Side-chain swaps in an antibody Fv modelled against a DUF433 domain-containing protein

The site on this DUF433 domain-containing protein from Pseudomonadota posed a problem of mixed chemistry. Acidic helical residues lay alongside loops bearing arginines, prolines and a methionine, so a binder had to meet both signs of charge while covering nonpolar surface. Nothing was assayed; all structures and effects on binding are model predictions.

Target: MGSQATLRPPGAPLSADPEVMGGRTVFAGTRVPVEVLFENLADGLTVDEIVESYPTLRKEDVLSVLAEASRRLSQRP

Starting Fv: VH: EVQLVESGGGLVQPGRSLKLSCLASGSLFSYRAMKWIRQAPGKGLEWVASITRMGLLQYYADTVKGRFTISRDNARNTLYLQMTSLRSEDTALYYCAAAPSPRSKEKKEFWGPGTVVTVSS VL: EIVLTQSPTTMAASPGEKVTLNCLASSSVYYLTWYQQKSGASPKLWIYGTSKLVSGVPNRFSGSGSGTSYSLAISSMEAEDVATYYCLHNEGQVEYTFGAGTKLELK

The predicted pose of the binder on its target:
Amino acid sequence: MGSQATLRPPGAPLSADPEVMGGRTVFAGTRVPVEVLFENLADGLTVDEIVESYPTLRKEDVLSVLAEASRRLSQRP
Amino acid sequence: EVQLVESGGGLVQPGRSLKLSCLASGSLFSYRAMKWIRQAPGKGLEWVASITRMGLLQYYADTVKGRFTISRDNARNTLYLQMTSLRSEDTALYYCAAAPSPRSKEKKEFWGPGTVVTVSS
Amino acid sequence: EIVLTQSPTTMAASPGEKVTLNCLASSSVYYLTWYQQKSGASPKLWIYGTSKLVSGVPNRFSGSGSGTSYSLAISSMEAEDVATYYCLHNEGQVEYTFGAGTKLELK
Repeated sequence: MGSQATLRPPGAPLSADPEVMGGRTVFAGTRVPVEVLFENLADGLTVDEIVESYPTLRKEDVLSVLAEASRRLSQRP
Repeated sequence: EVQLVESGGGLVQPGRSLKLSCLASGSLFSYRAMKWIRQAPGKGLEWVASITRMGLLQYYADTVKGRFTISRDNARNTLYLQMTSLRSEDTALYYCAAAPSPRSKEKKEFWGPGTVVTVSS
Repeated sequence: EIVLTQSPTTMAASPGEKVTLNCLASSSVYYLTWYQQKSGASPKLWIYGTSKLVSGVPNRFSGSGSGTSYSLAISSMEAEDVATYYCLHNEGQVEYTFGAGTKLELK
């Protein structure tokens, strides 16, 4: 056993706070909306290039969001 | 280098509409987030709207939300600002600006000379 | 959201004087940007990431700060530094907040 849900205490890589960008979903502790990640990836930037371009982003949070997106998209609609 | 030229400004009555254009020359328009910034006569800079490189996301200042629409046509290297329900407080010089490319080590931002919008009866 | 308050509104300095311009954010921000605008010209990006100078900016300029308090300094005023300086908060290139500006004049 050793599933991600069992071994990892929850850290929330994303947050939504009405006081931050009107409640948009952002990377926690930042003002970077989650959709900015996906637009930069679609433009062909690597994760490292994105983290360098947005200094408040943590690489771990970016990777966590990508893993969660992969899980969600892999589930039946 | 990116060169930006705004157009479409003019004198209009309150309540009317106006569409601004910003034509980019040079090789890199489609790789840059774009924004509109305005400056009323004798006043400071005010952000109006911004748009992401692919145009998927648009953001607006509260003062223009619901009245202005930013858009882009990457095939024509053109940024637009559709303004409706214009008010006297929208009177300003309107700049378009291209954000630094994330791939460039040089953090250059490019600005046009601006186009004047005057809203007066 | 974030409000930036610049002080002083206007400042005059003699050649060779040290100049410090201040920008106060209404809540903590991670970094700040500065623009220089000369009369009749478009603004220029001047300092980014709080303290990094844009290519071509003279080394007499510096930026510093953290949290809510940020500043732009000129170690020795020169006539070409006459301009209005704006601080800017932007994160993610999606939302932008300018201060009202500090007009720097030659005494």

Numbering is sequential along each chain. Binder residues are marked heavy or light, and unmarked residues belong to the target. Initially, heavy CDR-H2 faced the helical residues Glu35, Glu39, Asn40 and Asp43, CDR-H3 reached Leu45 and Glu49, and the light chain covered loops around Met21, Arg31 and Pro55. Each design was built on and compared with the reference, meaning the best design up to that point.

Design 1. The predicted binding call for heavy R53L/R103N was a loss. Heavy Arg53 had hydrogen-bonded to Asn40 and formed a salt bridge with Asp43, while heavy Arg103 had paired with Glu49 and lain against Leu45. The variant could not be placed reliably, so its contacts were unknown. Removing both positive charges opposite an acidic surface was a plausible cause.

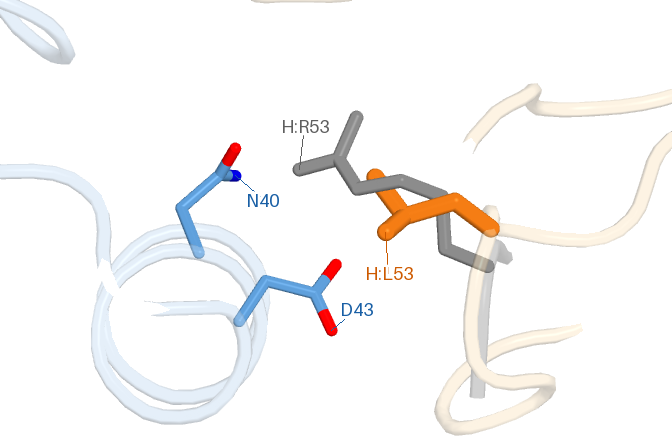
Heavy R53L laid onto the earlier pose near Asn40 and Asp43, with the old side chain gray, the new one orange and target residues blue. Each close-up shows one of several predicted models, with close polar atoms joined by dashes; only those that persist from model to model count as bonds in the text.

Design 2. Computationally, the binder carrying heavy R53K and light E91F bound unfavorably compared with the reference. Light Glu91, in CDR-L3, had hydrogen-bonded to the Arg31 backbone and to Thr56. No dependable pose emerged. Lysine retains the charge at heavy 53, whereas phenylalanine cannot make those hydrogen bonds, so the light swap was the likelier culprit.

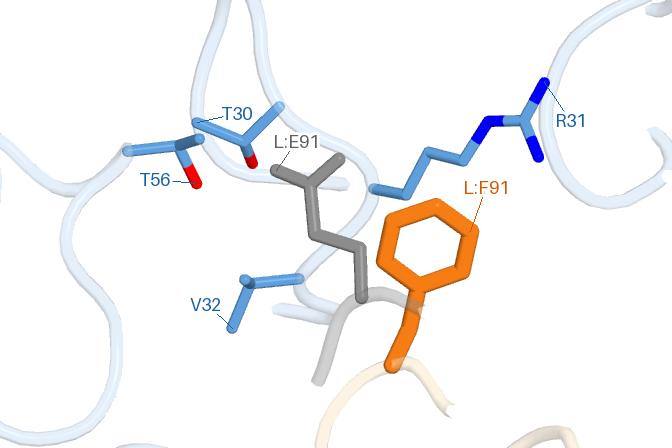
Light E91F with Thr30, Arg31, Val32 and Thr56.

Design 3. Heavy L57N with light E91K was predicted to render the binder less potent at binding, and its placement was uncertain. Heavy Leu57 had rested against Glu35, and asparagine offers less nonpolar surface for such a contact. Lysine at light 91 would also bring a positive charge close to Arg31. Either could have contributed.

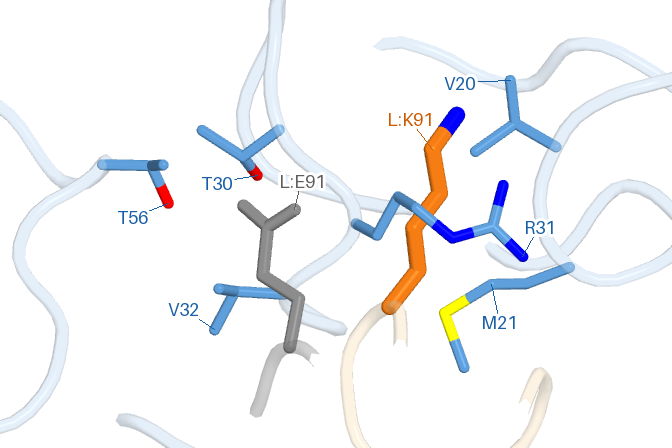
Light E91K laid onto the earlier pose near Thr30, Arg31 and Thr56.

Design 4. For heavy L56G with light Y30F, the computed call was essentially no change, and the reference was kept. Heavy Leu56 had contacted Glu39 and hydrogen-bonded to it through the backbone; glycine only grazed it. Heavy Arg103 also lost contact with Leu45. Light Phe30 lay against Thr56 as the tyrosine had, suggesting that the hydroxyl was dispensable.

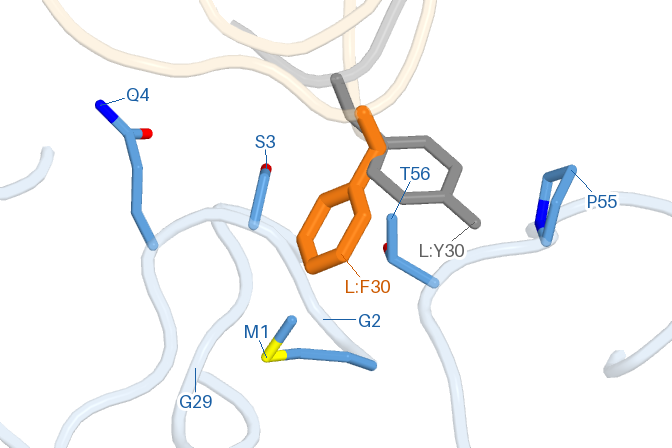
Light Y30F with nearby target residues, including Pro55 and Thr56.

Design 5. In the model, heavy L56V with light E95I bound less well than the reference and gave no trustworthy pose. Light Glu95 had formed a salt bridge with Arg31 and touched Met21. Isoleucine cannot pair with arginine, which seemed the more probable cause, since design 4 had tolerated losing the heavy Leu56 side chain altogether. A poor fit of the β-branched valine was not excluded.

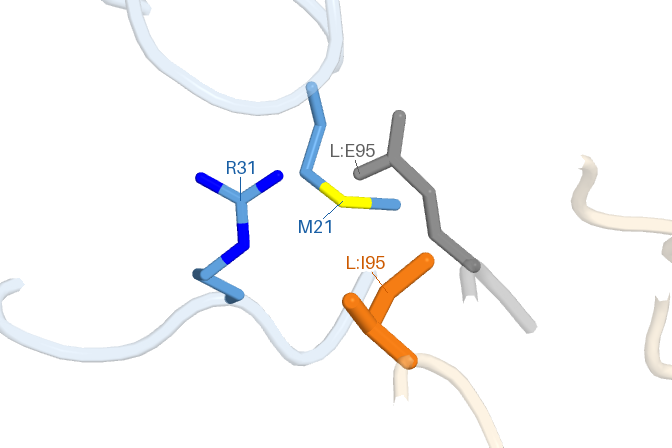
Light E95I with Met21 and Arg31.

Design 6. Heavy R53S/M54L may weaken binding, according to the prediction. Heavy Met54 had spread across Glu39, Ala42 and Asp43, next to the salt bridge from heavy Arg53. The model did not settle on a pose. Leucine preserves the nonpolar character of methionine, but serine has neither the charge nor the reach of arginine, pointing tentatively to heavy 53.

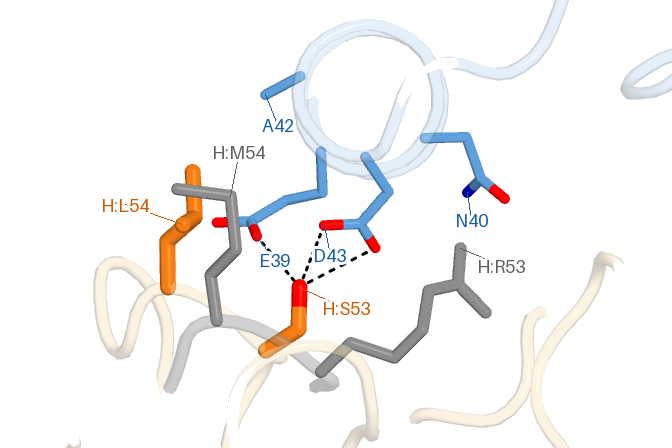
Heavy R53S/M54L with Glu39, Asn40, Ala42 and Asp43.

Design 7. The modelled call for heavy R53Q with light G92D was a loss, without a reliable pose. Glutamine could in principle hydrogen-bond to Asn40 but cannot replace the ion pair between heavy Arg53 and Asp43. Light Gly92 had only brushed Val32 and Tyr54, and aspartate added bulk and charge beside these largely nonpolar residues. The two effects could not be separated.

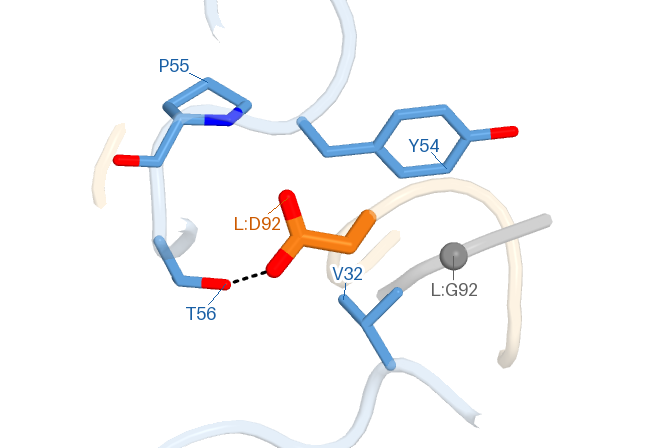
Light G92D with Val32, Tyr54, Pro55 and Thr56.

Design 8. Computationally, heavy M54R/R103W bound comparably to the reference and was not carried forward. Heavy Trp103 lay against Asp43 and Leu45, giving up the arginine's salt bridge with Glu49 and hydrogen bond to the Gly44 backbone. Where methionine had offered only packing, heavy Arg54 formed a salt bridge with Asp43 and hydrogen bonds with Glu39 and the Ala42 backbone. A gain at one position may have offset a loss at the other, or both swaps may have been neutral.

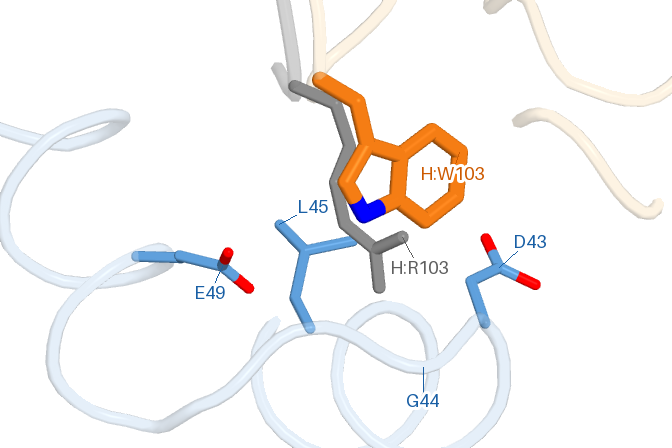
Heavy R103W with Asp43, Gly44, Leu45 and Glu49.

Design 9. Heavy R53N/G55N was expected to make the binder less potent, and no convincing pose was found. Asparagine at heavy 53 again removed the positive partner of Asp43. Heavy Gly55 had made only marginal contact with Glu39, but a side chain there might disturb the CDR-H2 turn that faces this glutamate.

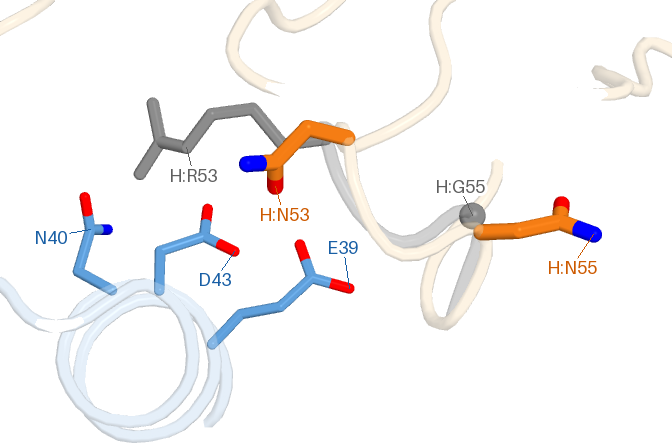
Heavy R53N/G55N laid onto the earlier pose near Glu39, Asn40 and Asp43.

Design 10. The predicted call for light Y30P/Y31A was a loss. In CDR-L1, light Tyr30 had covered Thr56 and light Tyr31 had covered Pro55, and aromatic rings commonly pack well against proline. The variant's position was unresolved. Removing both rings presumably uncovered this loop, and the new proline may also have constrained the binder's backbone.

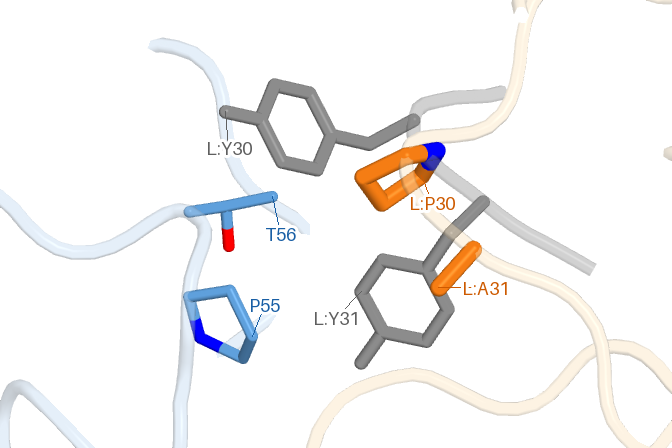
Light Y30P/Y31A with Pro55 and Thr56.

Design 11. By computation, heavy R103K with light E95Q bound unfavorably compared with the reference and could not be placed with confidence. Lysine kept the charge that heavy Arg103 had presented to Glu49, a charge already removed from that position in design 8 without net cost. Glutamine kept the shape of light Glu95 but not its charge, so the forfeited salt bridge with Arg31 was the more plausible explanation.

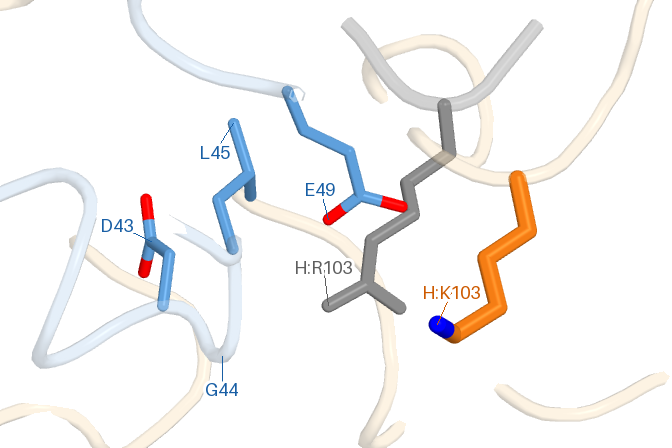
Heavy R103K with Asp43, Gly44, Leu45 and Glu49.

Design 12. Light Y30S/E95R was modelled as lowering binding potency, with no dependable pose. Serine removed the ring that had rested on Thr56, and arginine at light 95 would be expected to repel Arg31, the former partner of the glutamate. Both changes were chemically consistent with the result.

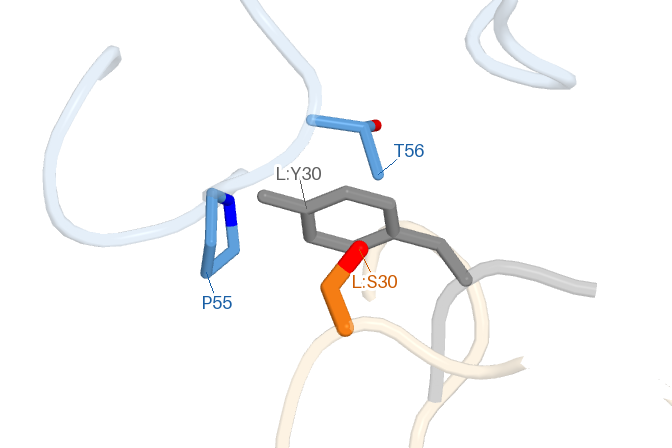
Light Y30S with Pro55 and Thr56.

Design 13. The predicted binding call for heavy R53K/L57V was a large gain, and this design became the reference. Heavy Lys53 kept the arginine's hydrogen bond to Asn40 and salt bridge with Asp43, and its backbone now hydrogen-bonded to Glu39. Heavy Val57 touched Arg24 and Pro33 as well as Glu35, which alone had been reached by leucine. Nearby, heavy Tyr31 met Asp43 and heavy Leu56 met Glu35, although heavy Thr52 lost its packing against Glu39. Heavy Arg103 exchanged its bonds to Gly44 and Glu49 for a hydrogen bond to the Asp43 backbone. The smaller side chains may have let CDR-H2 seat more closely, but neither swap could be credited alone.

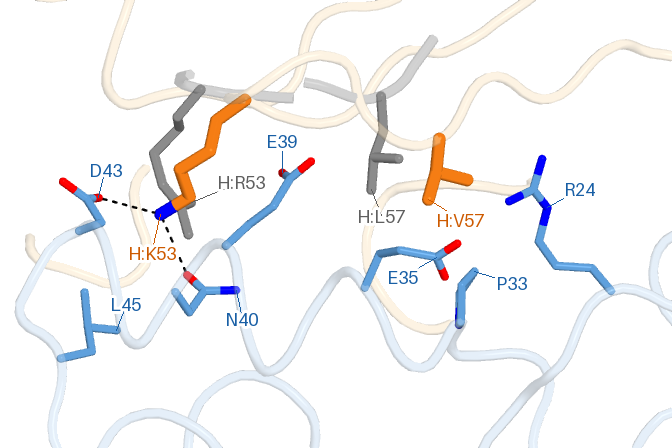
Heavy R53K/L57V with Arg24, Pro33, Glu35, Glu39, Asn40 and Asp43.

Design 14. Computationally, the binder carrying heavy Y31H and light V94I bound favorably compared with the new reference, and replaced it. In CDR-H1, heavy Tyr31 had simply rested against Asp43; histidine kept that contact and added a hydrogen bond to it. Light Val94 had touched Pro33, whereas the larger isoleucine lay against Met21, a suitable nonpolar partner. Either change, or both, could account for the gain.

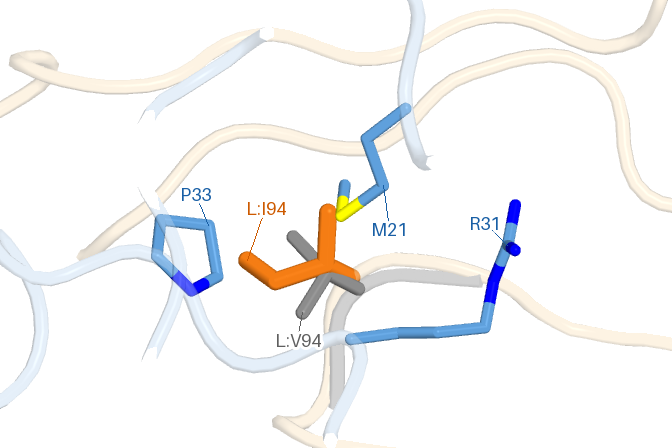
Light V94I with Met21, Arg31 and Pro33.

Design 15. Heavy V57W with light Y31V was predicted to leave the binder less potent than the reference, and the pose shifted. Heavy Trp57 lay against Glu39 and Ala42, away from the Arg24, Pro33 and Glu35 surface that valine had occupied. Light Val31 touched Thr56 in place of Pro55. Heavy Thr52 moved its hydrogen bond from Glu39 to Asp43, and heavy His31 lost Asp43 entirely. The indole may have been too bulky for the original seat, though the missing light tyrosine could also have mattered.

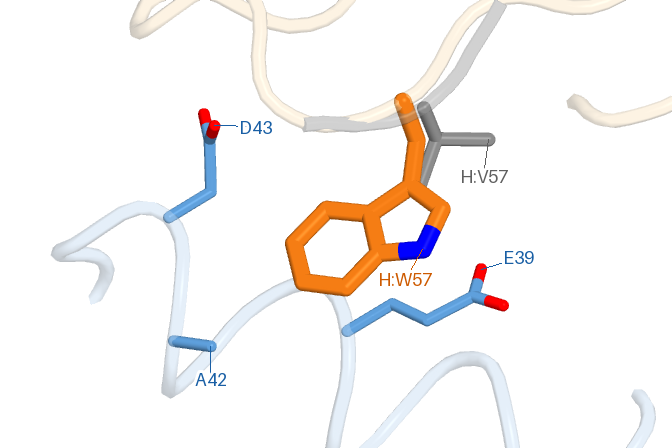
Heavy V57W with Glu39, Ala42 and Asp43, the old binder laid onto the new pose.

Design 16. The computed call for heavy M54L with light E91Y was a large loss. Heavy Leu54 reproduced the methionine's packing and backbone hydrogen bond with Glu39. Light Tyr91, however, kept only a contact with Arg31, losing the glutamate's hydrogen bonds to the Arg31 backbone and Thr56 and its contacts with Thr30 and Val32. Light Ile94 also left Met21. These changes implicated light 91, in keeping with designs 2 and 3.

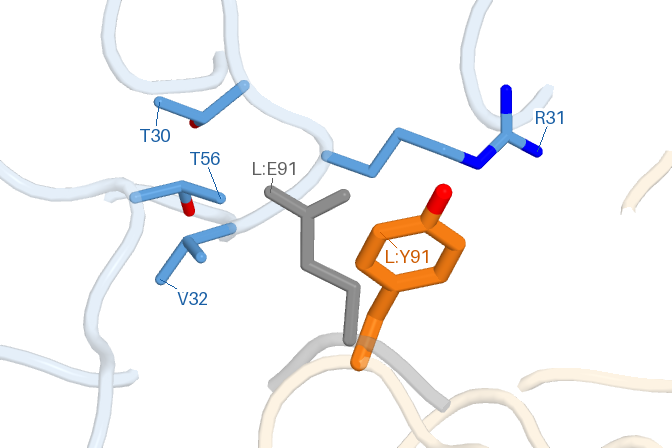
Light E91Y with Thr30, Arg31, Val32 and Thr56.

Design 17. In the model, light G92D/I94T bound unfavorably compared with the reference. Unlike glycine, light Asp92 pressed against Val32 and Tyr54 and hydrogen-bonded to Thr56, while light Gln93 gained contacts with Ser53 and Tyr54. Light Thr94 gave up Met21 and merely grazed Arg31, and heavy Val57 lost Arg24 and Glu35. The backbone hydrogen bond to Arg24 passed from heavy Gln58 to heavy Leu56. The new contacts apparently did not repay the lost packing, perhaps because partly burying a carboxylate is costly.

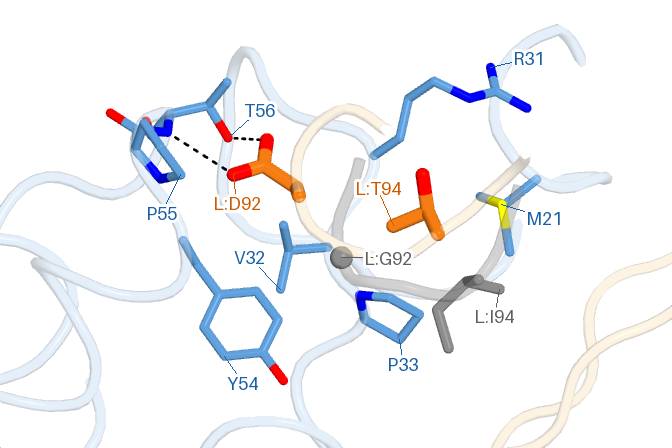
Light G92D/I94T with Met21, Arg31, Val32, Tyr54 and Thr56.

Design 14 was the best overall, carrying heavy Y31H/R53K/L57V and light V94I. It was predicted to bind far better than the starting Fv, with a confidently modelled interface.

Final Fv: VH: EVQLVESGGGLVQPGRSLKLSCLASGSLFSHRAMKWIRQAPGKGLEWVASITKMGLVQYYADTVKGRFTISRDNARNTLYLQMTSLRSEDTALYYCAAAPSPRSKEKKEFWGPGTVVTVSS VL: EIVLTQSPTTMAASPGEKVTLNCLASSSVYYLTWYQQKSGASPKLWIYGTSKLVSGVPNRFSGSGSGTSYSLAISSMEAEDVATYYCLHNEGQIEYTFGAGTKLELK

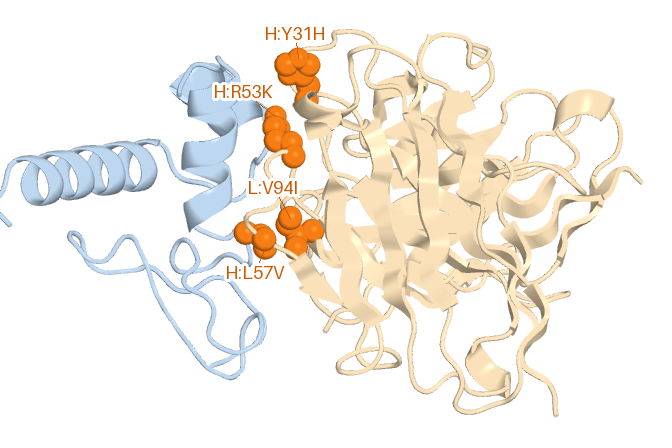
The final complex, with the target pale blue, the binder pale orange and side chains differing from the start as orange spheres.

Because all swaps were paired, preferences at single positions remain inferences. On the acidic helix, the predictions favored a positive side chain at heavy 53 for Asp43 and Asn40, with lysine in the best design, and histidine at heavy 31 as a further partner for Asp43. Glu39 was held by heavy Thr52 and the CDR-H2 backbone. A compact nonpolar residue suited heavy 57, and heavy 103 could cover Leu45 without pairing with Glu49.

On the loops, the predictions favored glutamate at light 91 for the Arg31 backbone and Thr56, and at light 95 for the Arg31 charge. They also favored isoleucine at light 94 against Met21, glycine at light 92, and aromatic rings at light 30 and 31 over Pro55 and Thr56. The changes to avoid, each seen only in designs predicted to bind worse, were neutralizing heavy 53, replacing either light glutamate, removing the CDR-L1 rings, placing aspartate at light 92, and putting asparagine or tryptophan at heavy 57.